# Side-chain replacements in a minibinder against an EthD domain protein

The binder covers a largely helical surface of an EthD domain-containing protein, where hydrophobic side chains lie among polar and charged ones. All structures and binding outcomes here come from computation, not measurement.

Target sequence: MIKLTFCLHRRPELSREAFQDYWRNTHAPLVRSVAETLRIRRYVQVHSLADEVGMGMAASRGSPGPYDGVAELWFDSIESILENGRRPEAREAAALLLEDERRFIDLARSPIWLGEEHVVI

Starting binder, 93 residues: GKRLTKEEAEKIAKKYGFRLENIINIPKDLDQIFVFELPPRKKGEKKPKKAILRLDGKTGNVRHILLIGNFTKEEKEQLKEIAKDLKELYLNK

Co-folded model of the target and the binder:
């Protein structure tokens, strides 16, 4: 299994609340509708909390401010992802999702990468 | 017009043998994305086909269609009729 991690900053004109609402209630159902076509095996949205506990953890480490959320997507392999590029309906589905991301995500400030998970607990 | 309900869109879909999987409402405007499913119609077909339509809340026009699966010419015509019925209902609300 390969995991896509996408650390999100919202567009500057959006409140966090508006970003999280769009992400959960508008974007997530769209991802769900094309998940099989894109061979997404699991999709998780981690919505950042505005809480003092997390701020304290960050302060203890001198950490920068948090992302607004983290999207996590699982695929069978990098080969599975490359195969999506060879199927027109998968390309169109990916383009549909990317176009929707532009409506609420500040893409230039939002890191995205593929990784391998190593379960420790 | 007003946003179409799940019941209204489902009724339109059923007229042509489709089912409504979901409606996605776009915040701050009346645009809607409809996810329609076409159950397998022939022996040998194992998975449903999907058609994703977007209704423009300003005009009622359906301007974007994503098709997942191999739709026949007849099935594409049925999608055009669904789009027409969605627009007509939207504009008459």
């Amino acid at each position: 299994m390969i995991k896509l991690t996408f650390c999100l900053h919202r567009r500057p004109e959006l409140s966090r609340e508006a970003f999280q609402d769009y992400w959960r209630n508008t974007h997530a159902p769209l991802v769900r509708s094309v998940a099989e076509t894109l061979r997404i095996r699991r999709y998780v949205q981690v919505h950042s909390l505005a809480d003092e506990v997390g701020m304290g953890m960050a302060a203890s480490r001198g950490s920068p401010g948090p992302y607004d959320g983290v999207a996590e997507l699982w695929f069978d392999s990098i080969e599975s992802i490359l195969e999506n590029g060879r199927r027109p309906e998968a390309r169109e589905a990916a383009a549909l999702l990317l176009e929707d991301e532009r409506r609420f995500i500040d893409l230039a400030r939002s890191p995205i990468w593929l990784g391998e998970e190593h379960v420790v607990i | 017009g007003k946003r179409l309900t799940k019941e209204e869109a489902e009724k339109i879909a059923k007229k042509y043998g489709f089912r409504l999987e979901n409606i996605i409402n776009i915040p701050k405007d009346l645009d809607q994305i409809f996810v329609f499913e076409l159950p397998p119609r022939k022996k040998g077909e194992k998975k449903p086909k999907k058609a994703i339509l977007r209704l423009d809340g300003k005009t009622g026009n359906v301007r974007h269609i994503l098709l997942i699966g191999n739709f026949t010419k007849e099935e594409k015509e049925q999608l055009k009729e669904i789009a027409k019925d969605l627009k007509e209902l939207y504009l008459n609300k």

At the start, binder I24 rests against target T26, P29 and L30, and binder P27 against target Y22 and T26. Binder V35 and K50 meet target S33, while binder L66, I68 and G69 reach toward target T37 and the helix bearing E89, E92 and A93. Every replacement is in the binder, and each step is compared with the baseline, the best design so far.

## Step 1: L66P+I68N

L66P+I68N outperforms the starting design in silico. Strand residue L66 lay against target E92 and A93, whereas proline only grazes E89. Loop residue 68 gives up its contact with target T37.

The binder shifts, losing backbone hydrogen bonds from N25 to target T26 and from G69 to target E89. In exchange, binder I26 and D29 engage target R103, and binder R54 forms a salt bridge with target E99. The gain may come from this new seating. Both replacements enter the baseline.

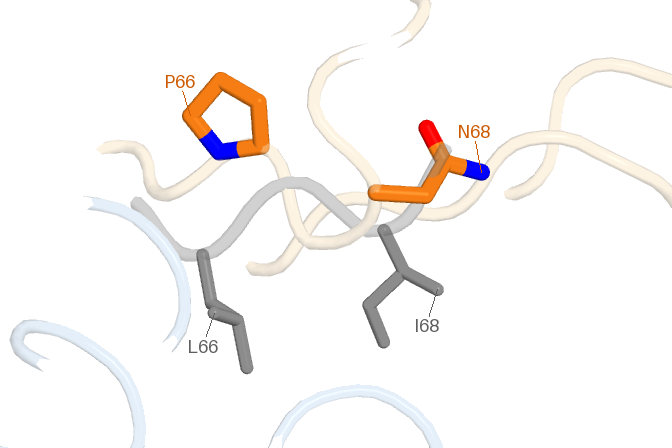
L66P+I68N, with the old binder laid onto the new pose and no target residue near enough to draw; close-ups show old side chains in gray, new ones in orange and target residues in blue. Throughout, dashed lines are the polar contacts of just the one model drawn; the description keeps to bonds found in a majority of the models.

## Step 2: G69N

With G69N, the modelled interaction gets stronger. The loop glycine had no lasting contact in the shifted pose, and asparagine brushes target E89. A polar amide suits that acidic neighbor, though so light a touch hardly explains the gain. N69 is carried forward.

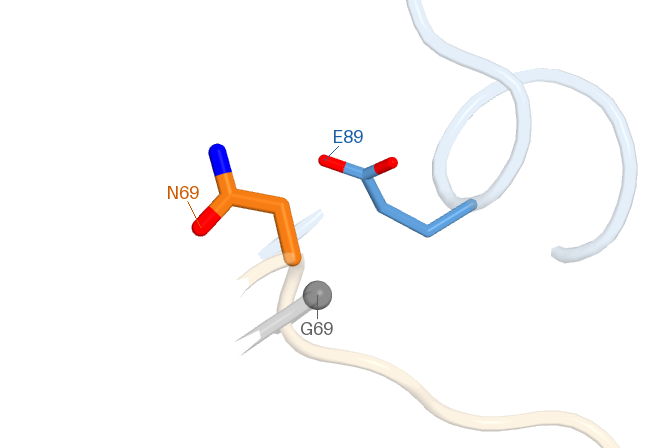
G69N beside target E89.

## Step 3: N69P+Q78L

N69P+Q78L comes out far behind in the prediction. Proline sits more fully against target E89 than asparagine did, while position 78, in the binder's second helix, stays off the target with either side chain. The contacts do not explain the drop, and the baseline stands.

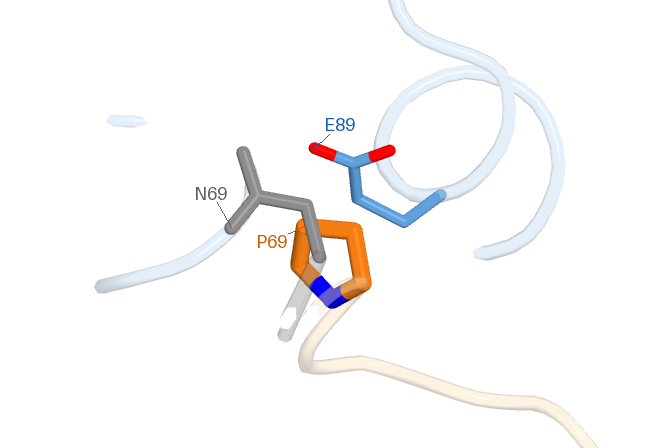
N69P, one replacement of the pair, with target E89.

## Step 4: N69P

N69P alone leaves the prediction about level. The closer contact with target E89 returns without benefit, so N69 stays. This points to Q78L, alone or together with proline, as the trouble in step 3, perhaps through an effect on the binder's own fold.

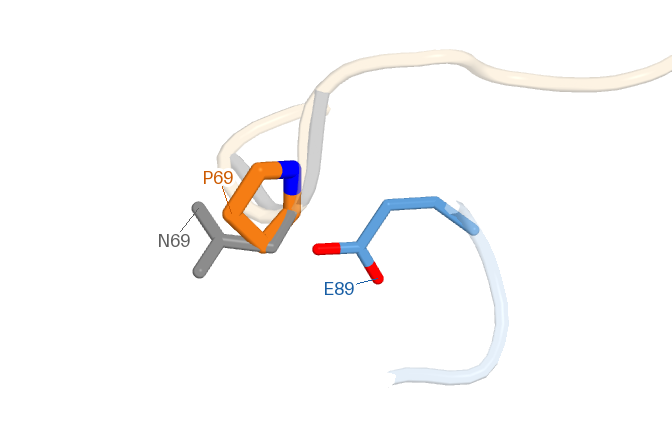
N69P next to target E89.

## Step 5: I33L+R63E

I33L+R63E underperforms by a wide margin in silico. On the binder's second strand, residue 33 trades contact with target L30 for L96. On the fourth, R63 loses its salt bridge to target E99, and the incoming glutamate makes no lasting contact. Binder D29 and D31 also lose their bridges to target R103.

Placing an acid near E99 is a plausible cost, but its effect cannot be separated from the change in hydrophobic shape. Neither replacement is kept.

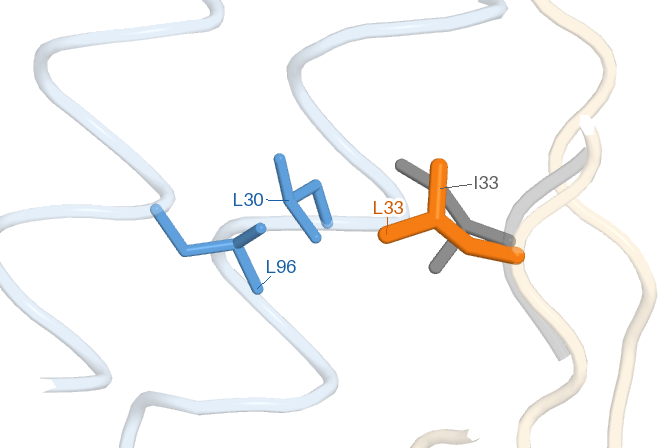
I33L with target L30 and L96.

## Step 6: V35I

The modelled interaction gets much weaker with V35I. Both side chains lie against target S33 from the second strand, so the contacts show no cause. One inference is that this spot has no room for an extra carbon. Valine remains.

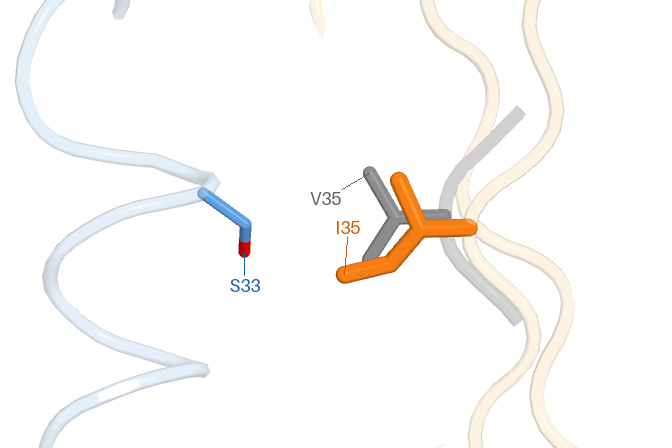
V35I against target S33.

## Step 7: P66L

Restoring leucine through P66L makes little difference in silico. Like proline, it merely skims target E89, and its original contacts with E92 and A93 do not return. Proline therefore seems dispensable here, hinting that I68N mattered more in step 1. The baseline retains P66.

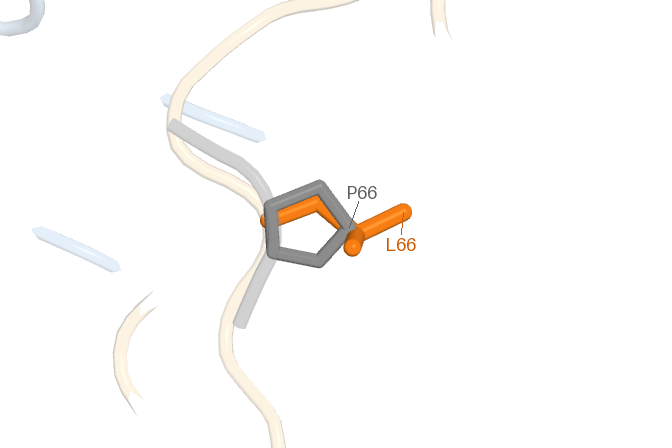
P66L, with no target residue close enough to be drawn.

## Step 8: K50E

K50E falls far behind in the prediction. From the third strand, lysine donated a hydrogen bond to the backbone of target S33, and with glutamate the binder has no reliable placement. A carboxylate cannot donate that bond, and the reversed charge may add to the damage. K50 is retained.

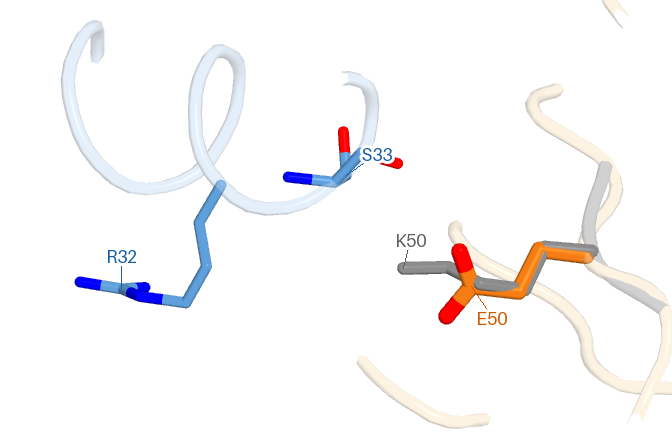
K50E laid onto the earlier design's pose, near target R32 and S33.

## Step 9: R54K

R54K underperforms in silico. Lysine keeps this third-strand position's salt bridge to target E99, along with its like-charge proximity to target R103. Elsewhere, binder D29 and D31 lose their bridges to R103, and binder P27 leaves target T26. Charge alone evidently does not reproduce the fit, and arginine's broad, flat end may matter. The baseline is unchanged.

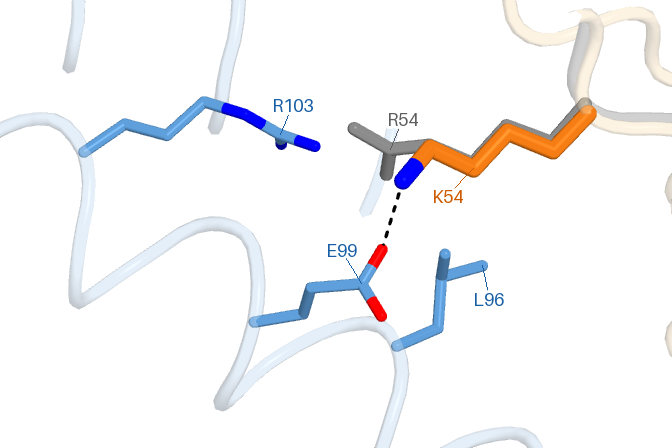
R54K among target L96, E99 and R103.

## Step 10: E21Q+N25D+N69P

E21Q+N25D+N69P makes the modelled interaction far weaker. On the first strand, residue 21 stays clear of the target and residue 25 still just reaches target T26. Proline again leans on target E89. Since N69P was neutral alone, suspicion falls on the other two, though the contacts offer no explanation. None is kept.

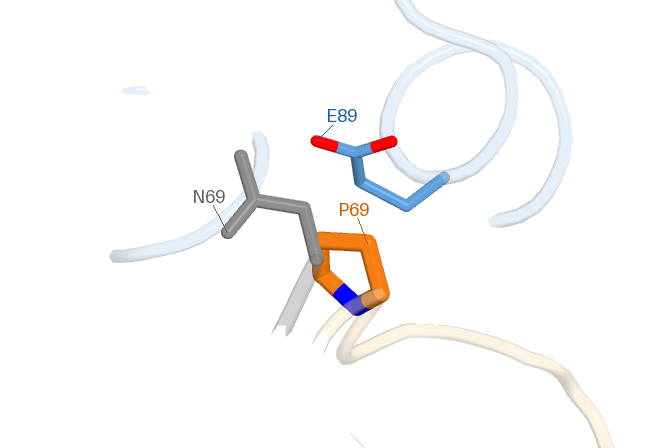
N69P, from the triple replacement, with target E89.

## Step 11: D31Y

D31Y comes out behind in the prediction. The loop aspartate formed a salt bridge with target R103, and tyrosine lies against that arginine instead. Binder L30 also reaches R103, but binder D29 loses its bridge, P27 leaves target T26 and I52 leaves target L96. The bulky ring may unsettle more than it adds, and D31 stays.

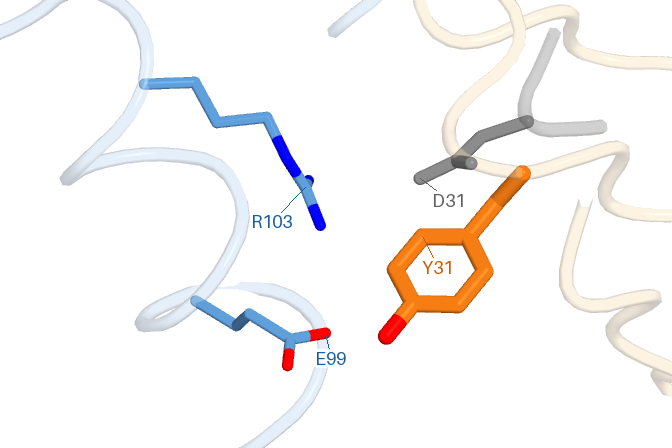
D31Y with target E99 and R103.

## Step 12: N25L+D31E+I65L

The prediction weakens with N25L+D31E+I65L. Residue 25 still only grazes target T26. E31 preserves the bridge to target R103 but brings its negative charge near target E99. On the fourth strand, I65 nestled against target E92 and L96, which leucine scarcely reaches. Binder P27 also loses target Y22 and T26. With several possible causes for the decline, all three replacements are dropped.

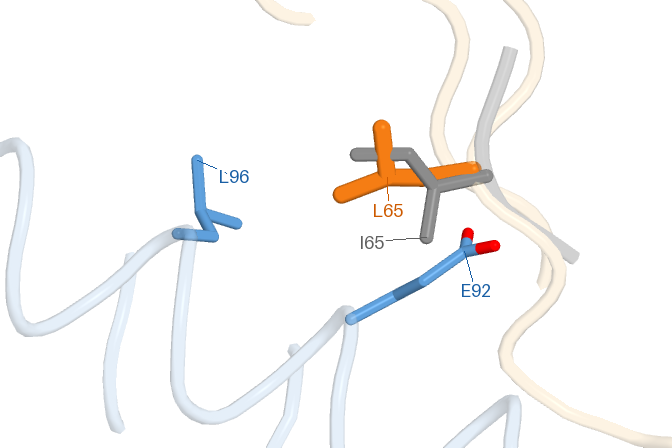
I65L facing target E92 and L96.

## Step 13: L67T

L67T underperforms heavily in silico. The loop leucine lay against target V34 and made a backbone hydrogen bond to T37. Threonine makes only glancing contact with target T37 and E89, and binder R63 loses its bridge to target E99. A short polar side chain probably cannot fill this hydrophobic spot or hold the backbone in place. L67 remains.

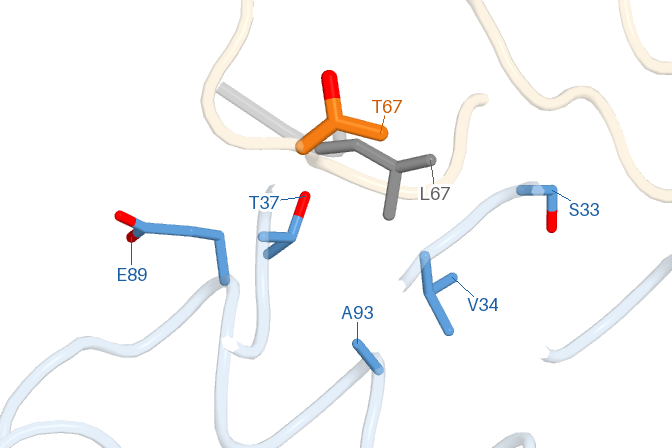
L67T amid target S33, V34, T37, E89 and A93.

## Step 14: N25L+D31E

N25L+D31E trails the baseline in the prediction. Leucine adds little at target T26, and E31 again bridges to target R103 while approaching E99. Binder I24 loses target T26, and P27 loses both Y22 and T26.

The decline in step 12 thus does not require I65L. As with tyrosine, a longer side chain at 31 may displace the loop, although N25L could also contribute. The pair is discarded.

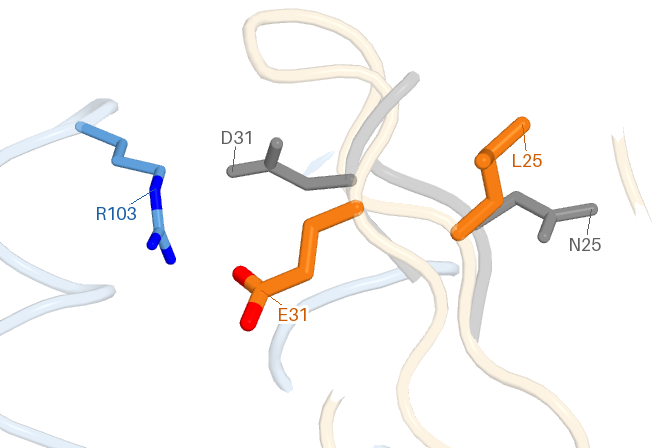
N25L+D31E, with target R103 drawn.

## Step 15: V35A+I65Q+L67F

V35A+I65Q+L67F ends up far behind in silico. No dependable pose emerges to compare with the old contacts: V35 with target S33, I65 with E92 and L96, and L67 with V34 and T37. Shrinking the first, making the second polar and enlarging the third could each spoil the fit. The baseline holds.

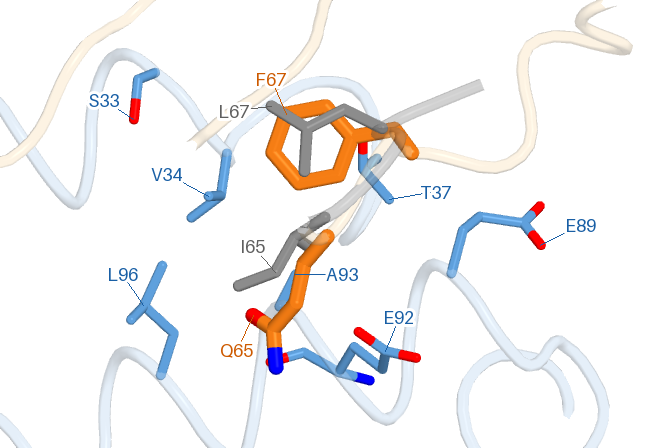
L67F and I65Q laid onto the earlier design's pose, with target S33, V34, T37, E89, E92, A93 and L96.

## Step 16: R54F+G60A+E75D

With R54F+G60A+E75D, the modelled interaction gets stronger. Residue 54 gives up its bridge to target E99 and lays a phenyl ring against target L96 and R103. Residues 60 and 75 stay off the target. Binder I26, D29 and D31 all lose contact with R103.

The ring covers a hydrophobic side chain and removes a positive charge near R103, neither of which lysine achieved in step 9. That is a plausible explanation, but no variant isolates R54F. All three replacements are kept.

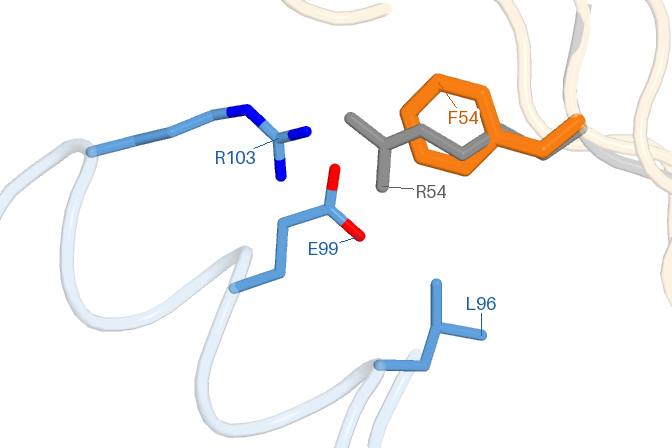
R54F with target L96, E99 and R103.

## The resulting design

The best design carries R54F+G60A+L66P+I68N+G69N+E75D. It far outperforms the start in silico, and its interface is predicted with confidence.

Final sequence: GKRLTKEEAEKIAKKYGFRLENIINIPKDLDQIFVFELPPRKKGEKKPKKAILFLDGKTANVRHIPLNNNFTKEDKEQLKEIAKDLKELYLNK

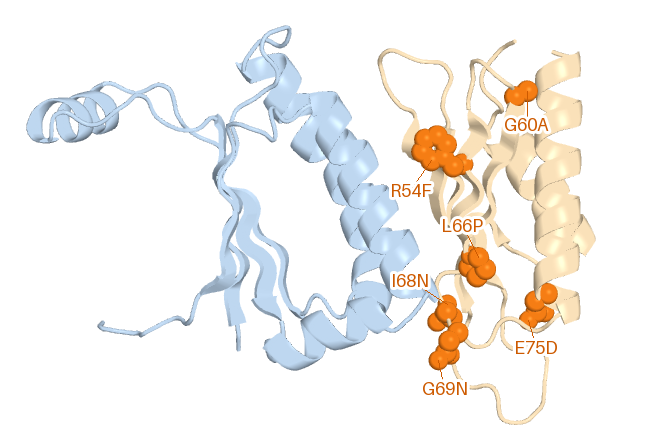
The final complex, with the target in pale blue, the binder in pale orange and side chains that differ from the start as orange spheres.

## What this target wants

The predictions favor closely fitted hydrophobic side chains across the target's helices. Binder I24, P27 and I33 cover target Y22, T26, P29 and L30. Binder I52, F54 and I65 gather around target L96, with the ring also meeting R103. Size appears especially important at binder V35, against target S33, and at binder L67, which meets target V34 and hydrogen-bonds to T37 through the backbone.

Positive side chains suit the acidic spots, with binder K47 pairing with target E36 and R63 with E99. Lysine is also favored at binder 50, although its bond to S33 is not among the final contacts. Salt bridges to target R103 appear dispensable, and binder positions 66 and 69 tolerate some variation.

The predictions argue against glutamate at binder 50, isoleucine at 35, lysine at 54, threonine at 67 and tyrosine at 31. An acid at 63 and leucine at 78 are also suspect, though each was tried only in combination.